Scientist: How does a binder grip a helical surface where a small hydrophobic patch lies among glutamates and arginines? It has to cover the patch while meeting charges of both signs. That is the problem at this site on the terminase small subunit.

Target: MSEVTELENQKDQYKELIATRDAIKRLESNPDFKKVIIDQYCIKECARYIGVAGDPAVSKEDRDLALEMGKAGQHLKRWLNVSIRMGDHAENELPELENAITEVQSQSGE

Starting nanobody: QVQLQESGGGSVQAGGSLKLSCAASGRTLSYYPIGWFRQAPGQDREFVATIGRRGGTYYADSVKGRFTISRDNAKNTGYLQMNSLKPEDTAVYYCAAGLLFLADGEAIADYWGQGTQVTVSS

In silico complex, binder last:
């Protein structure tokens, strides 16, 4: 695989990261996504499970399961946040990657 | 394809220095940003430093001013110069090559080395 082809593949991957970030931003501006996924599931339902995980009247087995259920919303929120930051990083790096491609192309033309 | 091998680890007293190397075989590292991470027993893997394709660098706050990341594309090798070492720097150090490395430890890394132990005694 040539250096240009490898760099072009990386450029396509950066563009995919940017597209994912933009899609997440559109989802986050949707009132139903905010209400049902973020507020109801990630916050309220997961908070209820954390309450069960801390209840000494609940068996240890059920407390342990509840703890795992309570973590799910934070994992989703983290993935969404990380995906946005990866897209932001890719957008910032894309011009320098394009410069690197141009530079490699001019060297191979010699 | 790309295989990464760390070297240069070992034991040193606090205040000492070590230089880690990350040698690649197969594909050239010049296509990739390079990252260094570390993991102490019982701890999450921690971002240390990254160097871009064109040499831009970024460091974790905990190592800034003490560590210097560099690369030599002709030798297909990345480096991490570690000065003023502290006991809290004790960890297995990993190099990686991939699309990106974020300061909070998130990464898209296609290739990882197996790690090299760094031990800093007080």
């Amino acid at each position: 695989m040539s250096e240009v082809t490898e760099l072009e593949n990386q450029k396509d991957q950066y563009k995919e990261l940017i597209a994912t970030r933009d899609a997440i931003k559109r989802l986050e501006s949707n009132p139903d996504f905010k209400k049902v996924i973020i507020d109801q599931y990630c916050i309220k339902e997961c908070a209820r499970y954390i309450g069960v995980a801390g209840d000494p009247a609940v068996s240890k087995e059920d407390r342990d399961l509840a703890l795992e259920m309570g973590k799910a919303g934070q994992h989703l929120k983290r993935w969404l946040n990380v995906s946005i930051r990866m897209g932001d990083h890719a957008e910032n790096e894309l011009p320098e990657l394009e410069n690197a491609i141009t530079e490699v192309q001019s060297q191979s033309g010699e | 394809q790309v295989q990464l091998q760390e070297s240069g680890g070992g034991s040193v007293q606090a205040g000492g220095s070590l230089k880690l190397s990350c040698a690649a075989s197969g594909r050239t590292l010049s296509y990739y940003p390079i990252g260094w991470f570390r993991q102490a027993p019982g701890q999450d893997r921690e971002f240390v430093a990254t160097i871009g394709r064109r040499g831009g660098t970024y460091y974790a706050d905990s190592v800034k001013g003490r560590f210097t990341i560099s690369r030599d594309n002709a030798k297909n090798t990345g480096y991490l110069q570690m000065n003023s070492l502290k006991p809290e720097d004790t960890a297995v150090y990993y190099c990686a090559a991939g699309l990106l490395f974020l300061a909070d430890g998130e990464a898209i890394a296609d290739y990882w080395g197996q790690g090299t132990q760094v031990t800093v005694s007080s």

Colleague: All the structures and outcomes here are computed predictions, with no laboratory measurement behind them. Numbering runs sequentially along each chain, without an antibody scheme. At the start, the binder's CDR1 loop lies by target Glu6, CDR2 reaches Tyr14 and Glu96, and CDR3 covers the patch around Leu17 and Met86. Each mutant is compared with the parent, the best design so far.

Scientist: If Ala107→Arg were made in the binder, would binding suffer?

Colleague: Yes, it is predicted to suffer badly. Ala107 in CDR3 only grazes target Met86, and the mutant has no reliable placement. A long, positive side chain may not fit beside that hydrophobic residue.

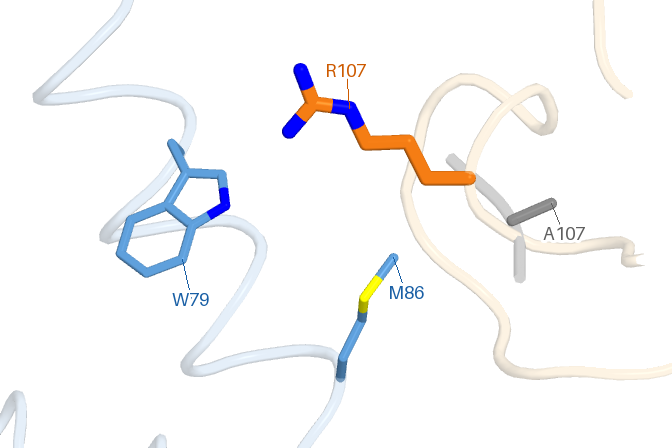
Ala107→Arg laid onto the parent's pose, with the old side chain gray, the new one orange, and target Trp79 and Met86 blue. Throughout, dashed lines are the polar contacts of just the one model drawn; the discussion ignores those that don't recur across predictions.

Scientist: How would you describe the impact of Ala107→Val?

Colleague: Strongly negative, the prediction says. Valine should suit target Met86 chemically, yet the pose again becomes uncertain. Together with arginine, that suggests there is little room here.

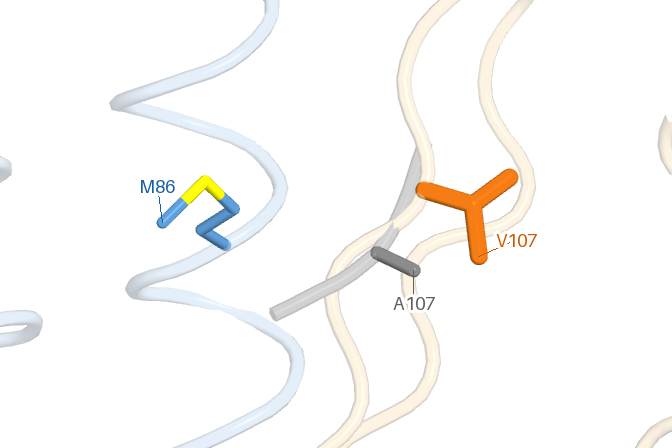
Ala107→Val with target Met86.

Scientist: Any binding benefit from Tyr32→His, Arg54→Ile and Asp104→Glu together?

Colleague: None, they are a large predicted liability. His32 hydrogen-bonds to target Gln10 instead of Glu6, and Ile54 gives up salt bridges to target Glu96 and Glu103, though Glu104 keeps the bridge to target Arg85. The binder shifts, and its Leu99 loses several contacts. No single swap can be blamed.

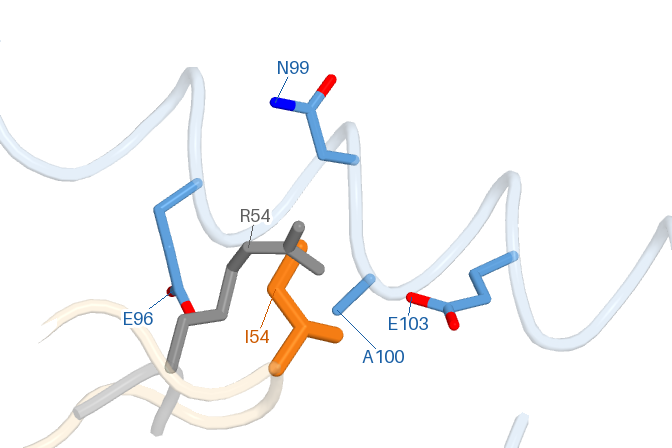
Arg54→Ile with target Glu96, Asn99, Ala100 and Glu103.

Scientist: Should I expect Tyr31→Phe, Gly52→Ser and Phe101→Leu to boost binding?

Colleague: No, expect a steep decline. In the parent, Tyr31 rests against target Glu3 and Glu6, while the other two make no lasting contact. The mutant cannot be placed with confidence, so its contacts offer no explanation.

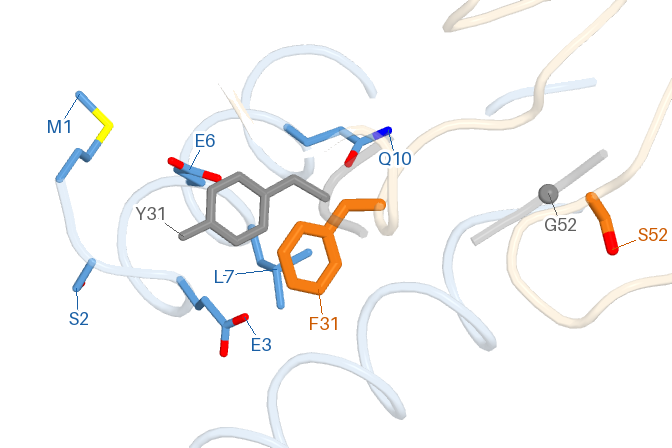
Tyr31→Phe and Gly52→Ser with target Glu3, Glu6, Leu7 and Gln10.

Scientist: Is Glu106→Arg likely to strengthen binding?

Colleague: No, it is predicted to weaken it greatly. Glu106 in CDR3 pairs with target Arg78 and touches Val82. Reversing the charge probably turns attraction into repulsion, and no dependable pose remains.

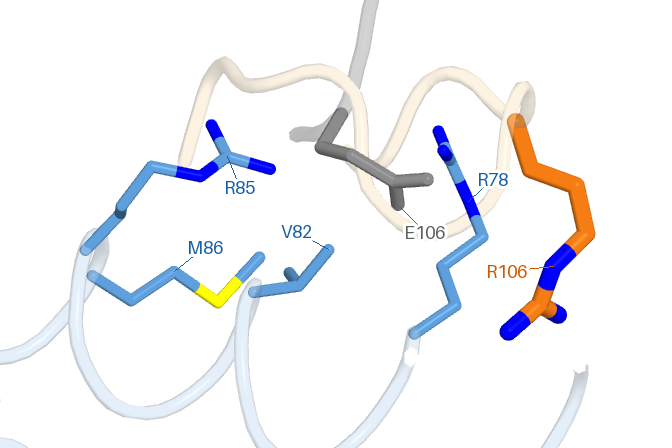
Glu106→Arg laid onto the parent's pose, with target Arg78, Val82, Arg85 and Met86.

Scientist: Would binding suffer with Gly56→Lys?

Colleague: No, predicted binding actually improves. Gly56 in CDR2 has no stable partner, whereas lysine reaches target Glu93 and forms a salt bridge. A positive charge seems to suit this acidic stretch. This mutant becomes the parent.

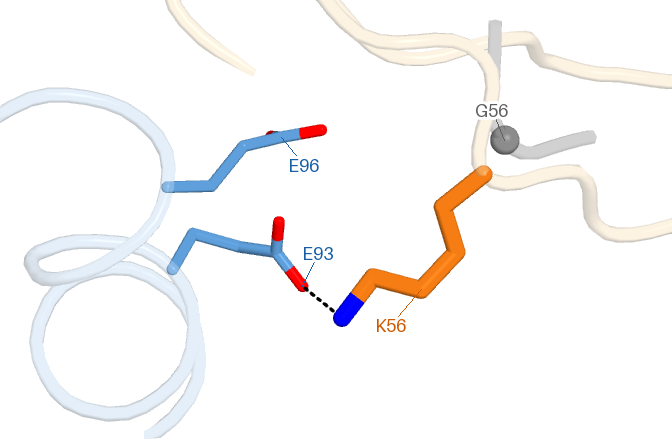
Gly56→Lys with target Glu93 and Glu96.

Scientist: What is the impact of Tyr58→Arg, Leu99→Thr, Leu100→Ile and Glu106→Gln?

Colleague: Negative, as modelled. Thr99 adds a hydrogen bond to target Gln13, Ile100 trades target Met86 for Tyr14, Leu17 and Ala90, and binder position 58 stays peripheral. Gln106 loses the salt bridge to target Arg78, which may outweigh the gains, but the swaps cannot be separated.

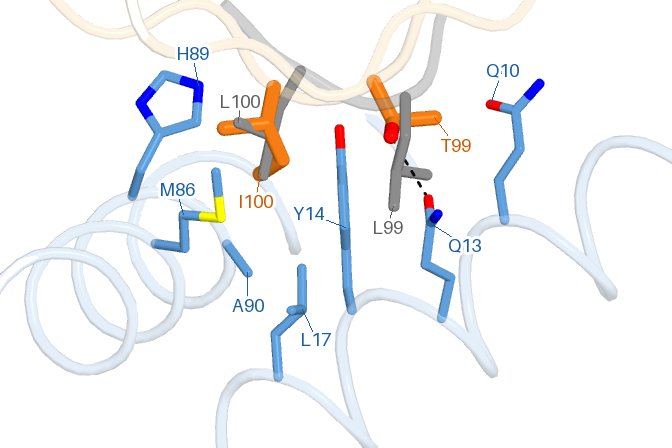
Leu99→Thr and Leu100→Ile with target Gln10, Gln13, Tyr14, Leu17, Met86 and His89.

Scientist: Any benefit from Arg54→Phe?

Colleague: No predicted benefit, and no harm. This CDR2 position loses its salt bridge to target Glu103, while the ring lies against target Glu96, Leu97 and Ala100. Nonpolar contact may repay the lost charge pair. The parent keeps arginine.

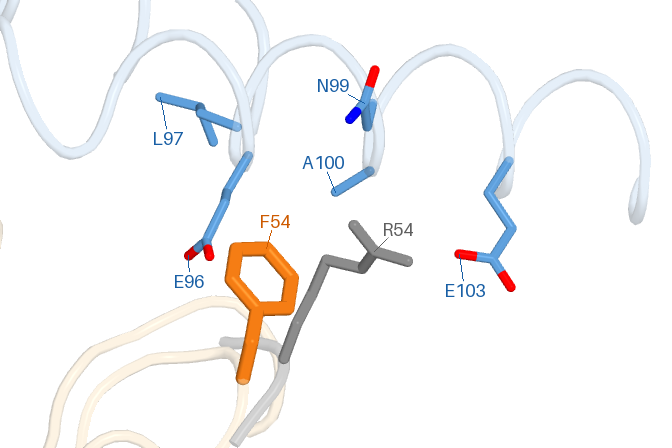
Arg54→Phe with target Glu96, Leu97, Ala100 and Glu103.

Scientist: Should I expect a boost from Thr28→Ala, Tyr31→Leu, Gly52→Ser and Arg54→Phe?

Colleague: Yes, a boost is predicted. Leu31 loses tyrosine's hydrogen bond to target Glu3 but still nestles against Glu3, Glu6 and Leu7. Phe54 meets target Glu96 and Ala100, while Ala28 and Ser52 only brush the surface. The binder's unchanged Arg53 gains a salt bridge to target Glu93, so the benefit may be partly indirect. All four swaps carry forward and share the credit.

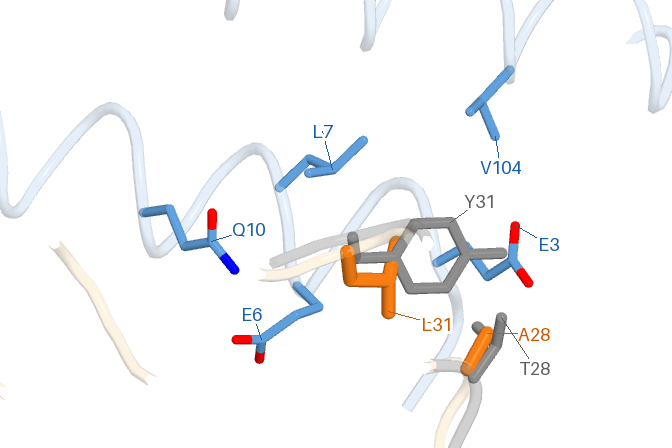
Tyr31→Leu and Thr28→Ala with target Glu3, Glu6, Leu7 and Gln10.

Scientist: Is Leu100→Asp likely to strengthen binding?

Colleague: No, modelled binding is far weaker. Leu100 in CDR3 sits against target Met86 and His89, and with aspartate the placement is unreliable. Burying a charge on this largely nonpolar patch is probably costly.

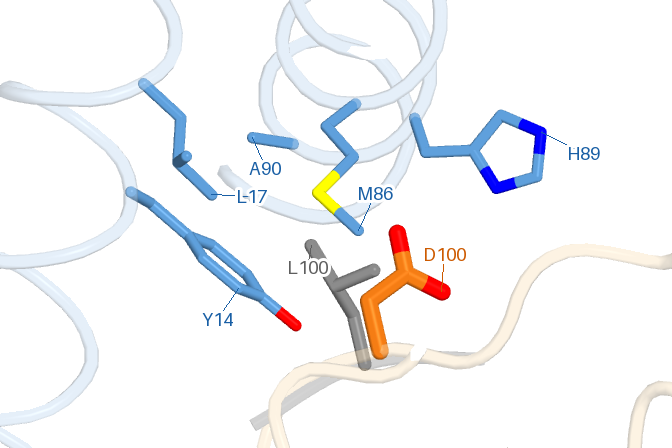
Leu100→Asp with target Tyr14, Leu17, Met86, His89 and Ala90.

Scientist: If Arg27→Ile, Leu99→Val and Asp104→Ser were made, would binding suffer?

Colleague: Yes, severely, by the prediction. The swaps remove the charges that pair with target Glu6 and Arg85, and shorten the side chain lying on target Gln10, Gln13 and Tyr14. No trustworthy pose emerges, and any of those losses could contribute.

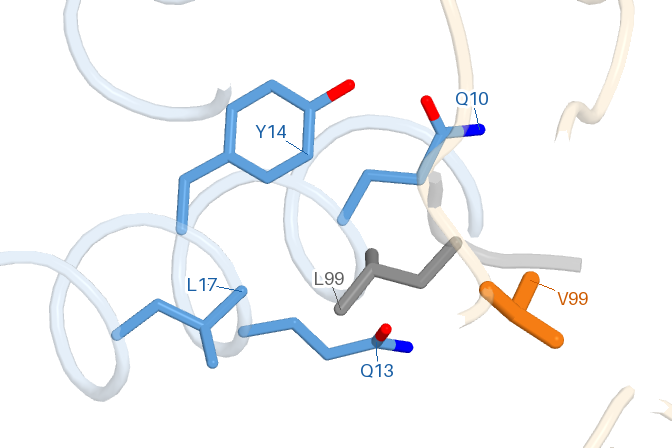
Leu99→Val with target Gln10, Gln13, Tyr14 and Leu17.

Scientist: How would you describe the impact of Tyr32→Gly, Arg53→Leu and Leu102→Trp?

Colleague: Very negative, as computed. In the parent, Tyr32 hydrogen-bonds to target Glu6, Arg53 links target Gln10, Tyr14 and Glu93, and Leu102 lies on target Arg85, Met86 and His89. Glycine and leucine cannot supply those polar side-chain bonds, and tryptophan may crowd its site, though the mutant's pose is too uncertain to tell.

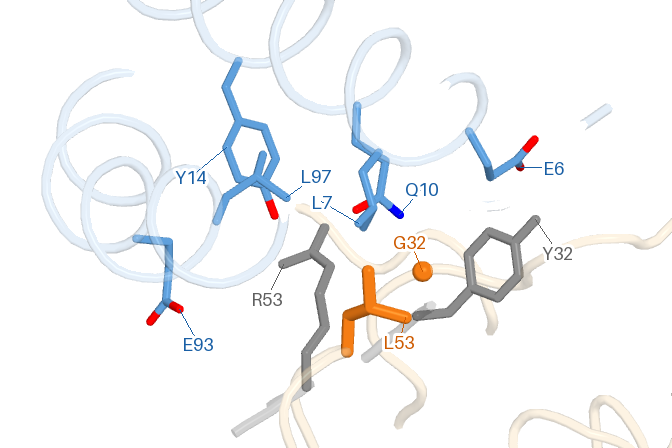
Arg53→Leu and Tyr32→Gly with target Glu6, Gln10, Tyr14 and Glu93.

Scientist: Any binding benefit from Leu100→Met, Ala103→Pro and Ala107→Gly?

Colleague: Yes, a predicted benefit. Met100 keeps target Met86 and His89 and also reaches Tyr14, Leu17 and Ala90. Pro103 has no regular contact, and Gly107 skims target Met86 as alanine does. Flexible methionine plausibly fills the patch better, but the other swaps may reshape CDR3, so the credit is joint. All three enter the parent.

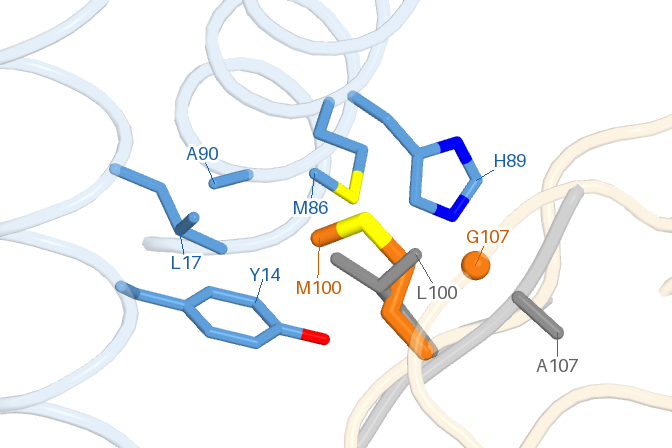
Leu100→Met and Ala107→Gly with target Tyr14, Leu17, Met86, His89 and Ala90.

Scientist: Should I expect Arg27→Phe, Arg53→His, Phe54→Arg and Phe101→Gln to boost binding?

Colleague: No, expect a sharp drop. Arg54 forms salt bridges to target Glu96 and Glu103, and Gln101 meets target Val82 and Met86, but binder positions 27 and 53 lose their bridges to target Glu6 and Glu93. The pose moves, costing the binder's Leu99 and Met100 some packing. The new contacts apparently cannot replace the old.

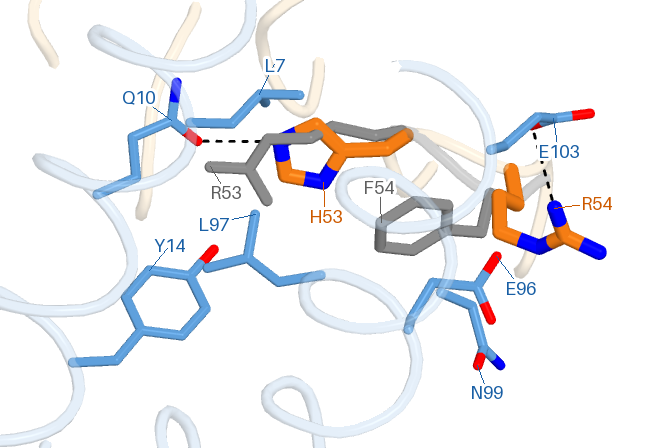
Phe54→Arg and Arg53→His, with the parent laid onto the new pose, beside target Gln10, Tyr14, Glu96 and Glu103.

Scientist: Is Leu99→Phe likely to strengthen binding?

Colleague: No, it is expected to weaken it considerably. The ring keeps leucine's contacts with target Gln10, Gln13 and Tyr14 and adds Leu17, so the contacts do not explain the drop. Its bulk may strain the fit of CDR3.

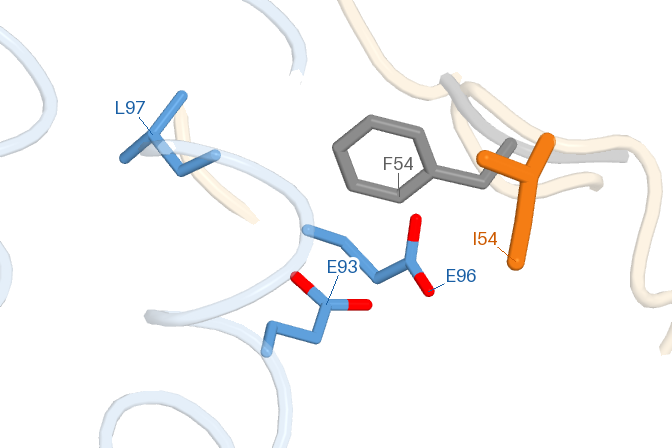
Phe54→Ile with target Glu93, Glu96 and Leu97.

Scientist: Taking the Phe54→Ile mutant, which precedes that one, would binding suffer?

Colleague: No, predicted binding holds steady. Isoleucine keeps the contact with target Glu96 but not Glu93, and the binder's Leu99 regains a backbone hydrogen bond to target Tyr14. Position 54 seems tolerant. The parent retains Phe54, and that same parent is the comparison for Leu99→Phe.

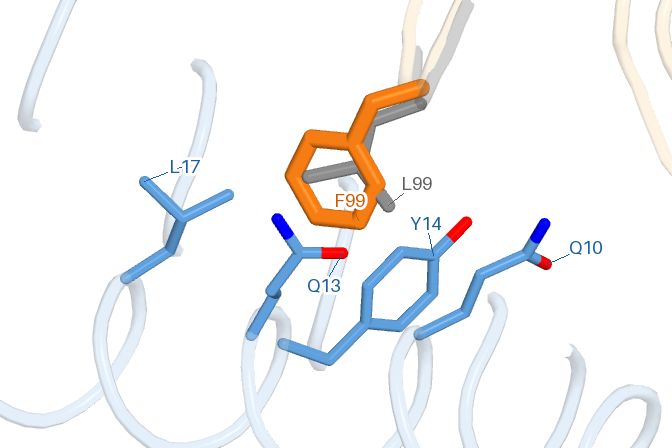
Leu99→Phe with target Gln10, Gln13, Tyr14 and Leu17.

Scientist: What is the impact of Tyr32→Lys, Arg53→Ala, Leu99→Phe and Met100→Ser?

Colleague: Heavily negative, in the prediction. Lys32 loses the hydrogen bond to target Glu6, Ala53 lacks arginine's polar links, and Ser100 hardly reaches the hydrophobic patch. Phe99 touches target Gln13 and Leu17 but is unfavorable even alone. New contacts elsewhere do not appear to compensate.

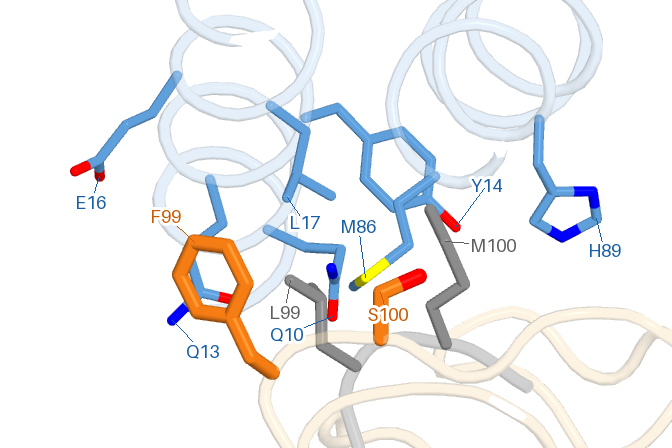
Leu99→Phe and Met100→Ser with target Gln13, Tyr14, Leu17 and Met86.

Scientist: Any benefit from Arg27→Ser, Arg53→Ile and Asp104→Asn?

Colleague: None, they are a major predicted liability. Each removes a charge that the parent pairs with the target, at Glu6, Glu93 and Arg85 respectively. That combined loss may be why no convincing pose is found.

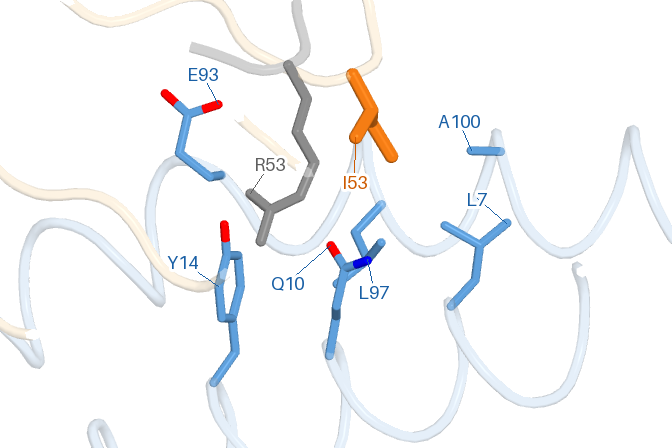
Arg53→Ile with target Gln10, Tyr14, Glu93 and Leu97.

Scientist: Should I expect Leu99→Tyr to boost binding?

Colleague: No, expect a large decline. Tyrosine still touches target Gln10, Gln13 and Tyr14 and adds a backbone hydrogen bond to Tyr14, while the binder's Phe54 loses target Glu93. Those small changes explain little, but the parallel with phenylalanine suggests that rings fit poorly here.

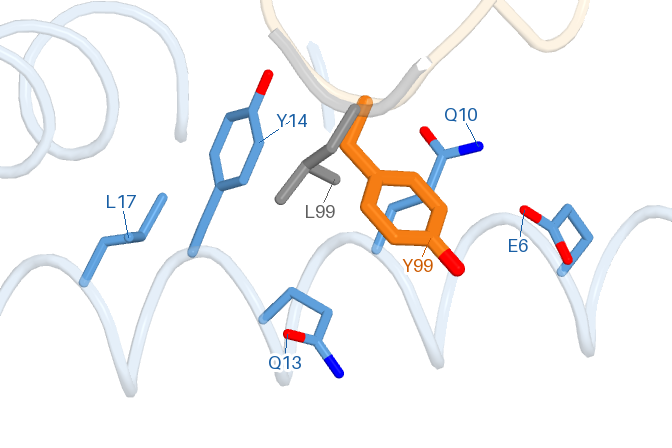
Leu99→Tyr with target Gln10, Gln13, Tyr14 and Leu17.

Scientist: Which design comes out best overall?

Colleague: The current parent, carrying Thr28→Ala, Tyr31→Leu, Gly52→Ser, Arg54→Phe, Gly56→Lys, Leu100→Met, Ala103→Pro and Ala107→Gly. Its interface is confidently modelled, and its predicted binding is far better than the starting design's.

Final nanobody: QVQLQESGGGSVQAGGSLKLSCAASGRALSLYPIGWFRQAPGQDREFVATISRFGKTYYADSVKGRFTISRDNAKNTGYLQMNSLKPEDTAVYYCAAGLMFLPDGEGIADYWGQGTQVTVSS

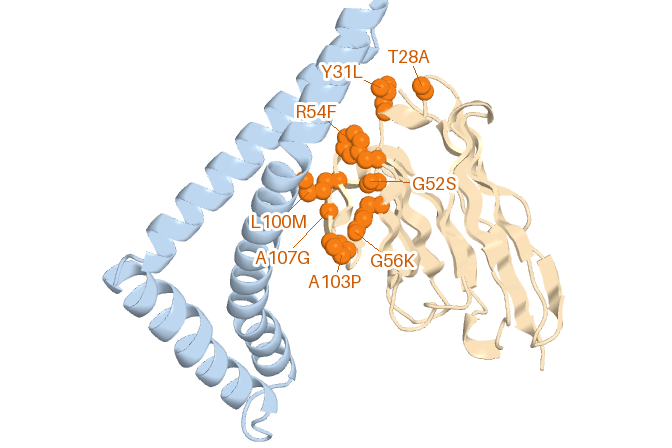
The whole final complex, with the target pale blue, the binder pale orange, and side chains that differ from the start as orange spheres.

Scientist: So what does this target want from a binder?

Colleague: The predictions favor a nonpolar CDR3 center with matched charges around it. Leu99, Met100, Leu102 and Ile108 cover the surface around target Tyr14, Leu17, Met86 and His89. Acidic Asp104 and Glu106 answer target Arg85 and Arg78. Arg27 and Tyr32 hold target Glu6, with Leu31 packed alongside, and Arg53 ties target Gln10 and Tyr14 to Glu93. Lys56 helps when introduced, although its salt bridge is not among the final contacts, and binder position 54 accepts either arginine or a hydrophobic side chain.

They favor keeping binder position 107 tiny, and avoiding rings at 99, small polar or acidic residues at 100, a positive charge at 106, and combinations that strip away the salt bridges at 27, 53 and 104.